# Designing a minibinder against the disintegrin domain of agkistin

Our target is the disintegrin domain of agkistin, a zinc metalloproteinase-disintegrin from the pit viper Gloydius halys. The site is almost entirely loops, offering exposed backbone, neighboring tyrosines and several acidic side chains.

Here is the target: PPVCGNYYLEVGEDCDCGPPANCQNPCCDAATCRLTPGSQCAEGLCCEQCSFMKEGTVCRIARGDDLDDYCNGISAGCPRNPSHA

And here is our 77-residue starting binder: SAELERRERLFRQNKAAVIREIFRELGGRGSDEEARAALRRYLEEEGLPHLFEEQADLFVESFNYFKEHGAAREAAQ

A model of the two together, with the target as the first chain:
């Protein structure tokens, strides 16, 4: 069975924010590793207030010669999107 | 400011993901010092350098916990 509370997100867990004493994530029930009621997501640069951020939201600011990365509106992760240049 | 507070909340929400990302960036290894340095850089890039002092020790503890329990579990599959 999955092991809850070790920061490793496994198949069978919705989220894993570590031991309950260390969890500062309101979207994740650290004792059960389930999303809290009403949450769409528990982690990711495109997960805000437990919901997916809007498509086109900047989630990673450009450094040097790269361009910003943007949320796609349907997932919590911040993909490495190529520039639209 | 409200934007700074929002970014602080996102960092606290995403600490597990930050741990895993830094672990990957360090090649599946990472001394306490390397983990601290990576966190410092991460926070500087996010505009949150003021969180380093409060978060560094807990982060290293959590990073080592992940190495010992989470990452080892992944490897045992």
């Amino acid at each position: 069975p999955p092991v809850c509370g070790n920061y490793y997100l496994e198949v069978g867990e919705d989220c894993d924010c570590g031991p309950p004493a260390n969890c500062q994530n309101p979207c994740c029930d650290a004792a059960t590793c389930r999303l809290t009621p009403g949450s769409q997501c528990a982690e990711g640069l495109c997960c805000e207030q437990c919901s997916f951020m809007k498509e086109g939201t900047v989630c990673r600011i450009a450094r040097g010669d790269d361009l910003d990365d943007y949320c796609n509106g349907i997932s919590a992760g911040c993909p490495r999107n190529p520039s639209h240049a | 400011s409200a934007e700074l507070e929002r970014r602080e909340r996102l960092f606290r929400q995403n600490k597990a993901a930050v741990i895993r990302e830094i672990f990957r960036e360090l090649g599946g290894r990472g001394s306490d010092e390397e983990a601290r340095a990576a966190l410092r850089r991460y926070l500087e890039e996010e505009g949150l350098p003021h969180l380093f002092e409060e978060q560094a020790d807990l982060f290293v503890e959590s990073f080592n916990y992940f190495k010992e329990h989470g990452a080892a579990r992944e490897a045992a599959q």

The binder meets the site mainly through helices 1 and 3. All structures and outcomes here are computed, and none has been checked by experiment. At each step, we mutate the best design so far and compare the result with it.

## Helix 3 and target Y8

We begin with H50S+E74A, both in helix 3. H50 has no lasting contact with the target, while E74 rests against target Y8. Predicted binding is stronger, and both mutations stay. A74 still touches that ring, and S50 remains off the interface. Shedding a negative charge near an acidic target may help, though we can't separate the two mutations.

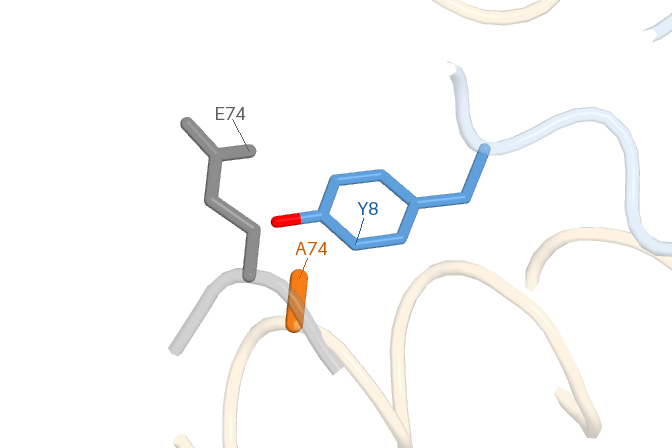
E74A beside target Y8, with the old side chain gray, the new one orange and target residues blue. Each close-up shows one of several predicted models, with close polar atoms joined by dashes; a bond that most other predictions lack is treated as absent in the text.

Next, D57E+A74E lengthens an acid with no steady target contact and returns glutamate to the spot beside target Y8. Computed binding goes down, so we discard the pair. The contacts look unchanged, but both steps fit a preference for alanine at 74.

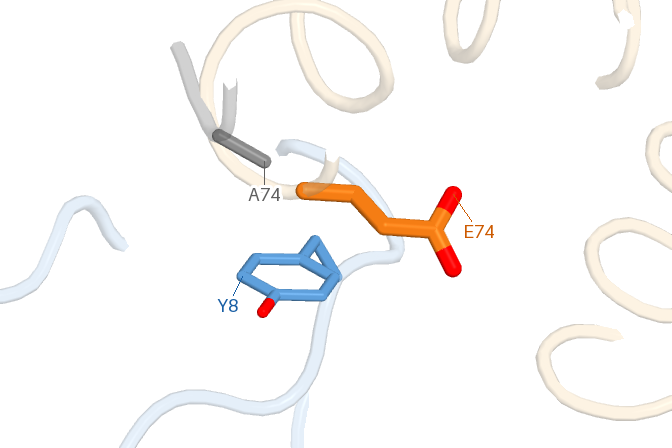
A74E next to target Y8.

## Helix 1 and target E48

In helix 1, L10 leans on target E48. What does L10R do? It is predicted to improve binding, and we keep it. The arginine forms a salt bridge with E48 and hydrogen bonds to the target backbone at L45 and C47. This polar patch probably suits a long, positive donor better than a hydrocarbon.

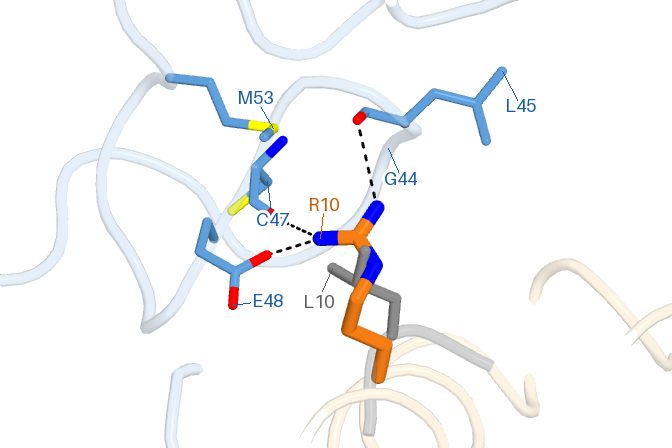
L10R among target G44, L45, C47 and E48.

## The target's N-terminal stretch

Now take A16L+R73A. A16, in helix 1, only grazes target Y7, D16, C17 and E43. R73, in helix 3, hydrogen bonds to the backbone of target P1, lies against V3 and Y8, and forms a salt bridge with E10. Predicted binding is far weaker, and we drop both. The binder can't be placed reliably; crowding at 16 or losing the arginine could be responsible.

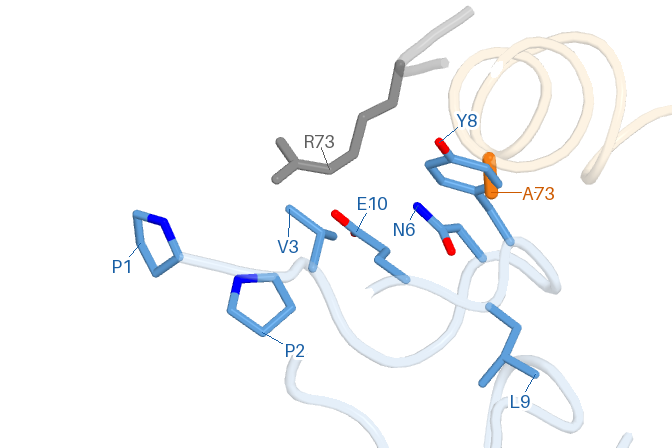
R73A laid onto the earlier design's pose, near target P1, V3, Y8 and E10.

A16W+Q77K changes that same alanine, along with the binder's last residue, which brushes target Y8 and E10. Computed binding falls sharply, so neither stays. Again there is no trustworthy pose. With R73 retained this time, bulk at 16 becomes a plausible suspect.

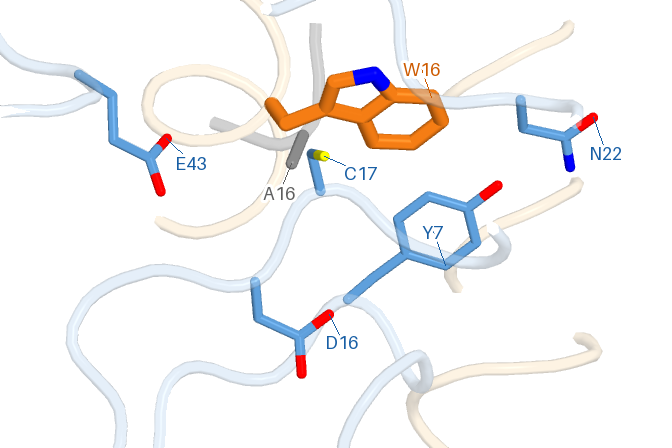
A16W with target Y7, D16, C17 and E43.

In helix 3, F66 sits against target Y7 and Y8, and we try F66L. This is predicted to impair binding severely, so phenylalanine remains. Leucine reaches both tyrosines, but binder R73 loses target P1 and V3. Perhaps the flat ring seats this end of the helix.

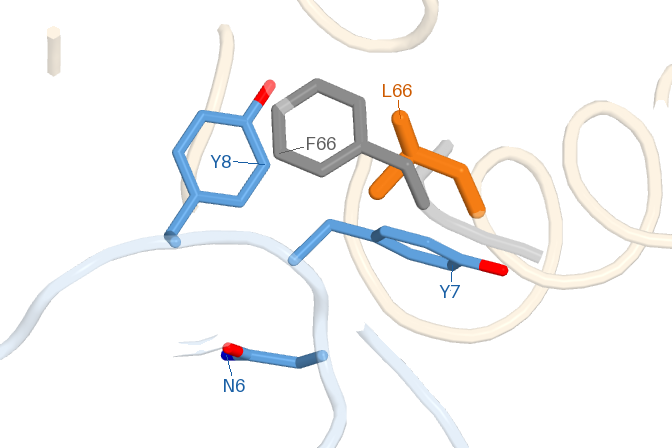
F66L against target Y7 and Y8.

## Around target G44 and N22

N14H+E61N spans helices 1 and 3. N14 touches target E43 and hydrogen bonds to the backbone of G44, while E61 scarcely reaches target N22. Computed binding goes up, and both carry forward. H14 keeps the hydrogen bond and also settles against G44, while binder N61 and S62 now hydrogen bond to N22. A closer fit in either place could explain the gain.

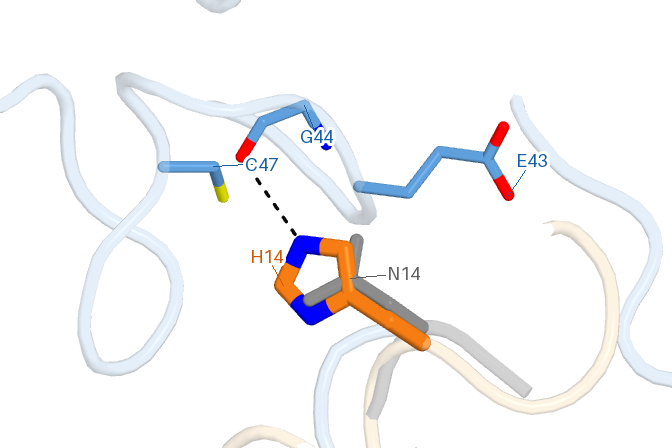
N14H beside target E43 and G44.

## Helix 3 along the target's N-terminus

With Y65R+F66V we replace neighboring rings: Y65, which contacts target N6, Y7 and P19, and F66, on the target's tyrosines. Predicted binding is much weaker, and we reject the pair. The replacements keep most of those partners, but binder R73 slips off target P1, V3 and Y8. Aromatic shape seems to matter beyond simply touching.

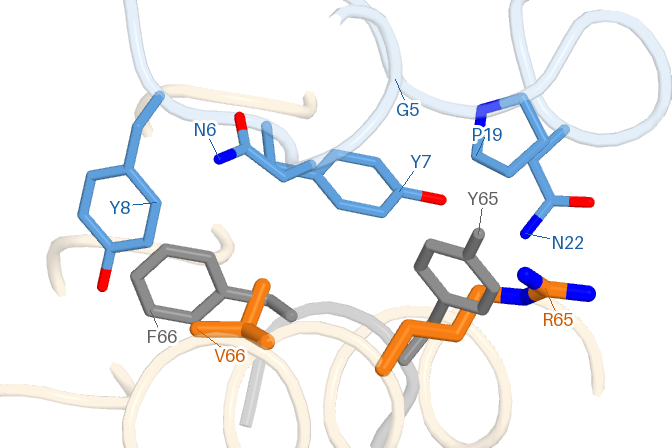
Y65R+F66V facing target N6, Y7, Y8 and P19.

R73M changes only the arginine that spans target P1, V3, Y8 and E10. Computed binding drops steeply, so we keep arginine. Methionine merely skims target V3, N6 and E10. It offers length, but presumably this position also needs charge and hydrogen bond donors.

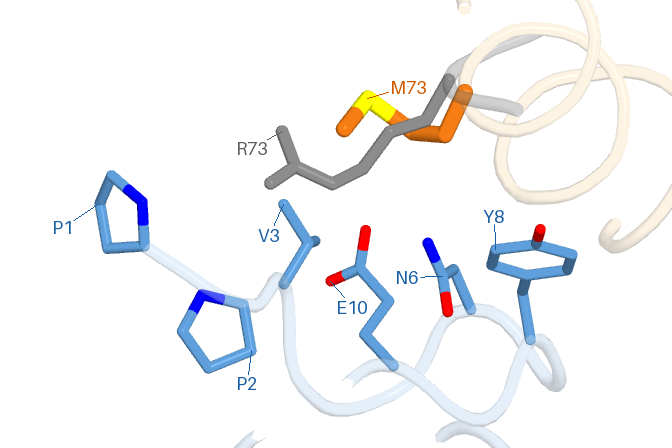
R73M near target P1, V3, N6 and E10.

R20K+R73Y alters that arginine together with R20 of helix 1, which hydrogen bonds to the backbone of target Y7 and pairs with E43. The step is predicted to weaken binding and is set aside. Both positions keep their hydrogen bonds to the target backbone but lose their salt bridges. Y73 does touch target Y8 and hydrogen bond to E10, which may explain a milder loss than with methionine.

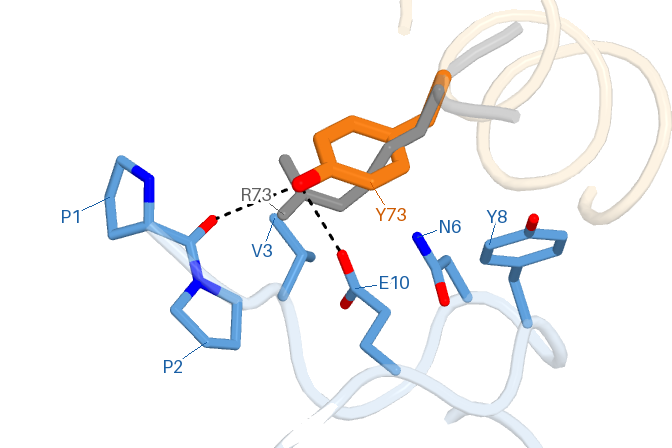
R73Y with target P1, Y8 and E10.

What about F66E, an acid in place of the ring on target Y7 and Y8? Predicted binding is far weaker, and F66 stays. Glutamate hydrogen bonds to Y8 but leaves Y7, and binder R73 loses contacts too. A new hydrogen bond apparently can't replace a broad nonpolar face.

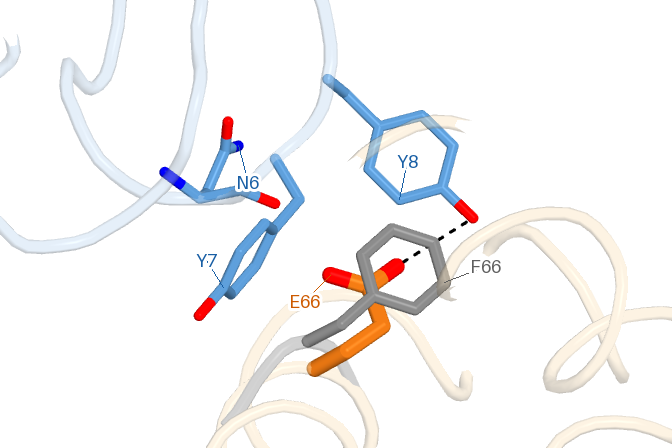
F66E beside target N6, Y7 and Y8.

Next door, Y65K replaces the ring lying on target N6, Y7 and P19. Computed binding goes down, so we pass on it. Lysine trades those contacts for a hydrogen bond to target N22, and binder R73 again loosens. This ring probably helps seat helix 3 as well.

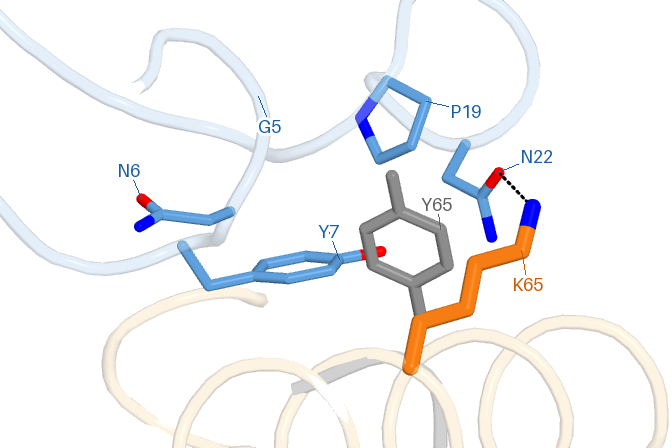
Y65K among target N6, Y7, P19 and N22.

## The middle and end of helix 1

In H14N+K15P, we change H14, which contacts target E43 and G44, and K15, which hydrogen bonds to target Q24. The pair is predicted to impair binding greatly, and we drop it. N14 now bonds to E43 instead of G44, and P15 has no stable partner. Proline may distort the helix, although its effect isn't isolated.

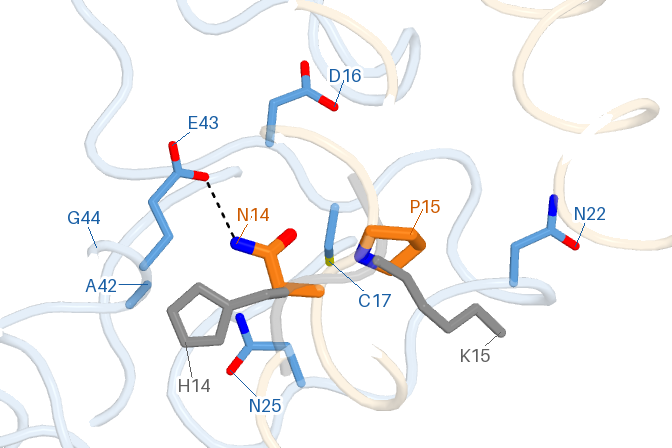
H14N+K15P near target N25, E43 and G44.

Then comes A16H+A17G. Both alanines lightly touch target E43, and A16 also grazes target Y7, D16 and C17. Computed binding falls a long way, so the alanines remain. H16 actually gains packing against Y7 and E43 and a hydrogen bond to E43, so contacts don't explain the result. Crowding, or a helix loosened by glycine, might.

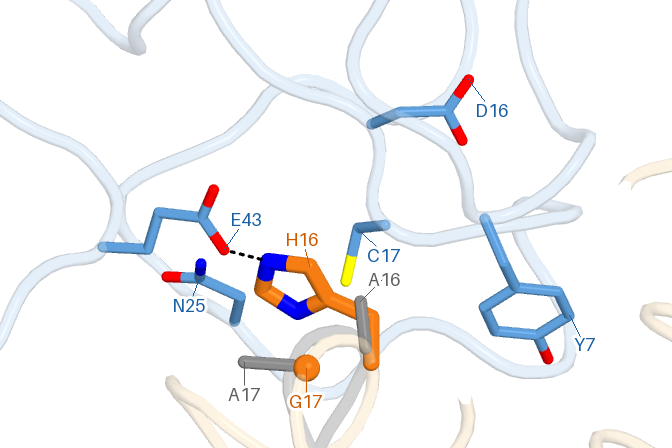
A16H+A17G with target Y7, D16, C17 and E43.

I19K+G70R puts positive charges at I19, which rests on target Y7, and at G70 in helix 3, just within reach of target N6 and Y8. Predicted binding is much weaker, and neither is kept. K19 still meets Y7 and R70 hardly engages, while binder S62 and R73 lose hydrogen bonds. Burying a charge beside Y7 could be costly, as could bulk at 70.

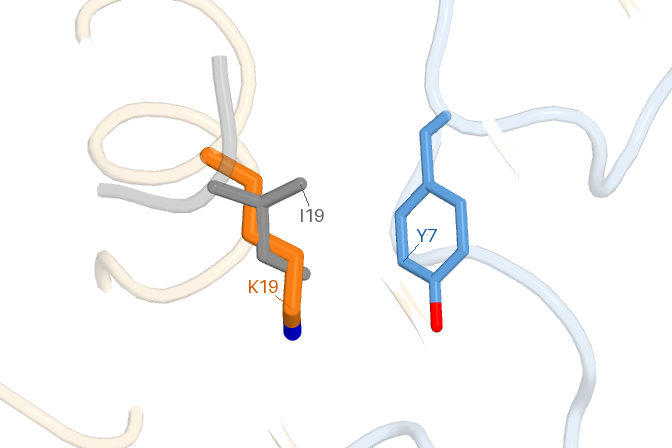
I19K against target Y7.

## Around target Y7, Y8 and E10

R20W replaces the arginine linking the backbone of target Y7 with target E43. It is predicted to strengthen binding, and we adopt it. Tryptophan gives up the salt bridge, keeps the hydrogen bond and lies against target Y8, as binder Q77 now does too. The added aromatic packing likely outweighs the lost charge pair.

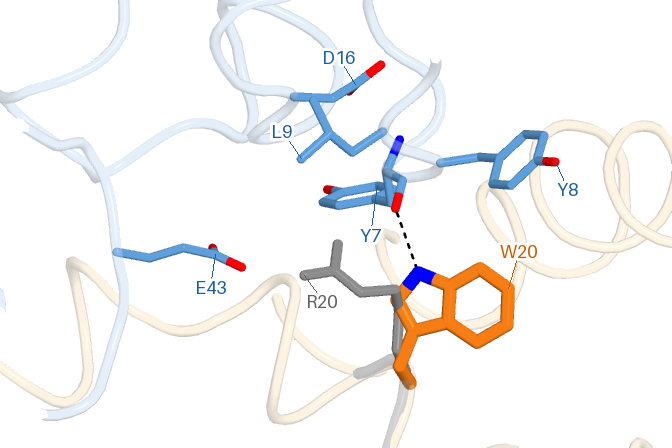
R20W beside target Y7, Y8 and E43.

With R73L, a branched hydrocarbon replaces the arginine on target P1, V3, Y8 and E10. Computed binding goes down sharply, and arginine stays. Leucine holds only V3, again suggesting that nonpolar contact isn't enough here.

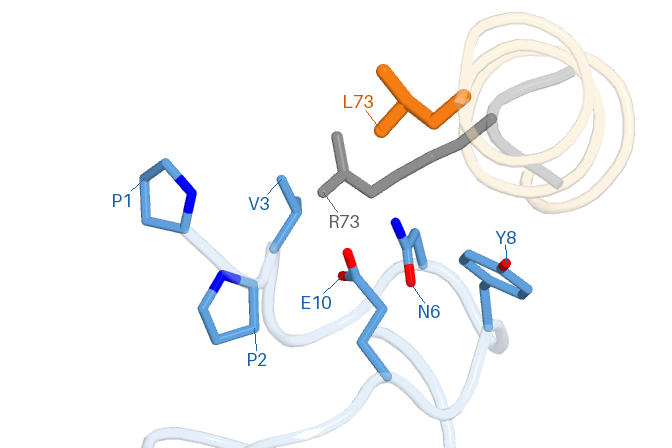
R73L near target P1, V3, Y8 and E10.

## The whole interface

The best design overall carries L10R+N14H+R20W+H50S+E61N+E74A. Its predicted binding is far stronger than the starting design's, and its interface is modelled with confidence.

Here is its sequence: SAELERRERRFRQHKAAVIWEIFRELGGRGSDEEARAALRRYLEEEGLPSLFEEQADLFVNSFNYFKEHGAARAAAQ

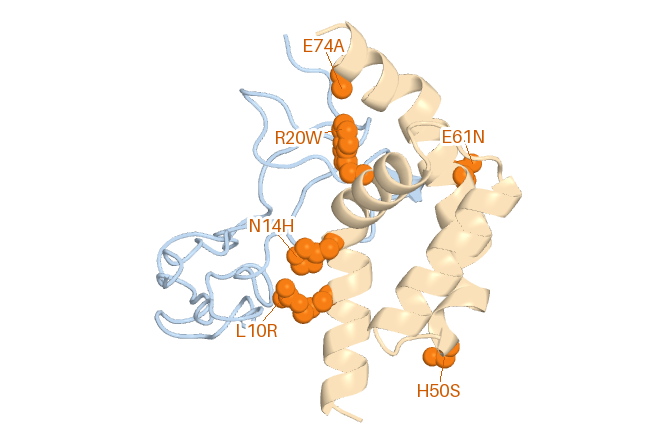
The final complex, with the target pale blue, the binder pale orange and side chains that differ from the start as orange spheres.

So what does this target want? The predictions favor surrounding its Y7 and Y8 with aromatic and nonpolar side chains: binder W20, Y65, F66 and probably I19. They also favor arginine at binder positions 10 and 73, where it pairs with target E48 and E10, respectively, while hydrogen bonding to exposed backbone. Hydrogen bonding partners such as binder H14 and N61, and a small neutral A74, look useful too, though that evidence comes from paired mutations.

The predictions argue against uncharged replacements for binder R73 and against giving up the rings at 65 and 66. Less certainly, they discourage bulk at 16 or 70, charge at 19, and proline or glycine in the middle of helix 1.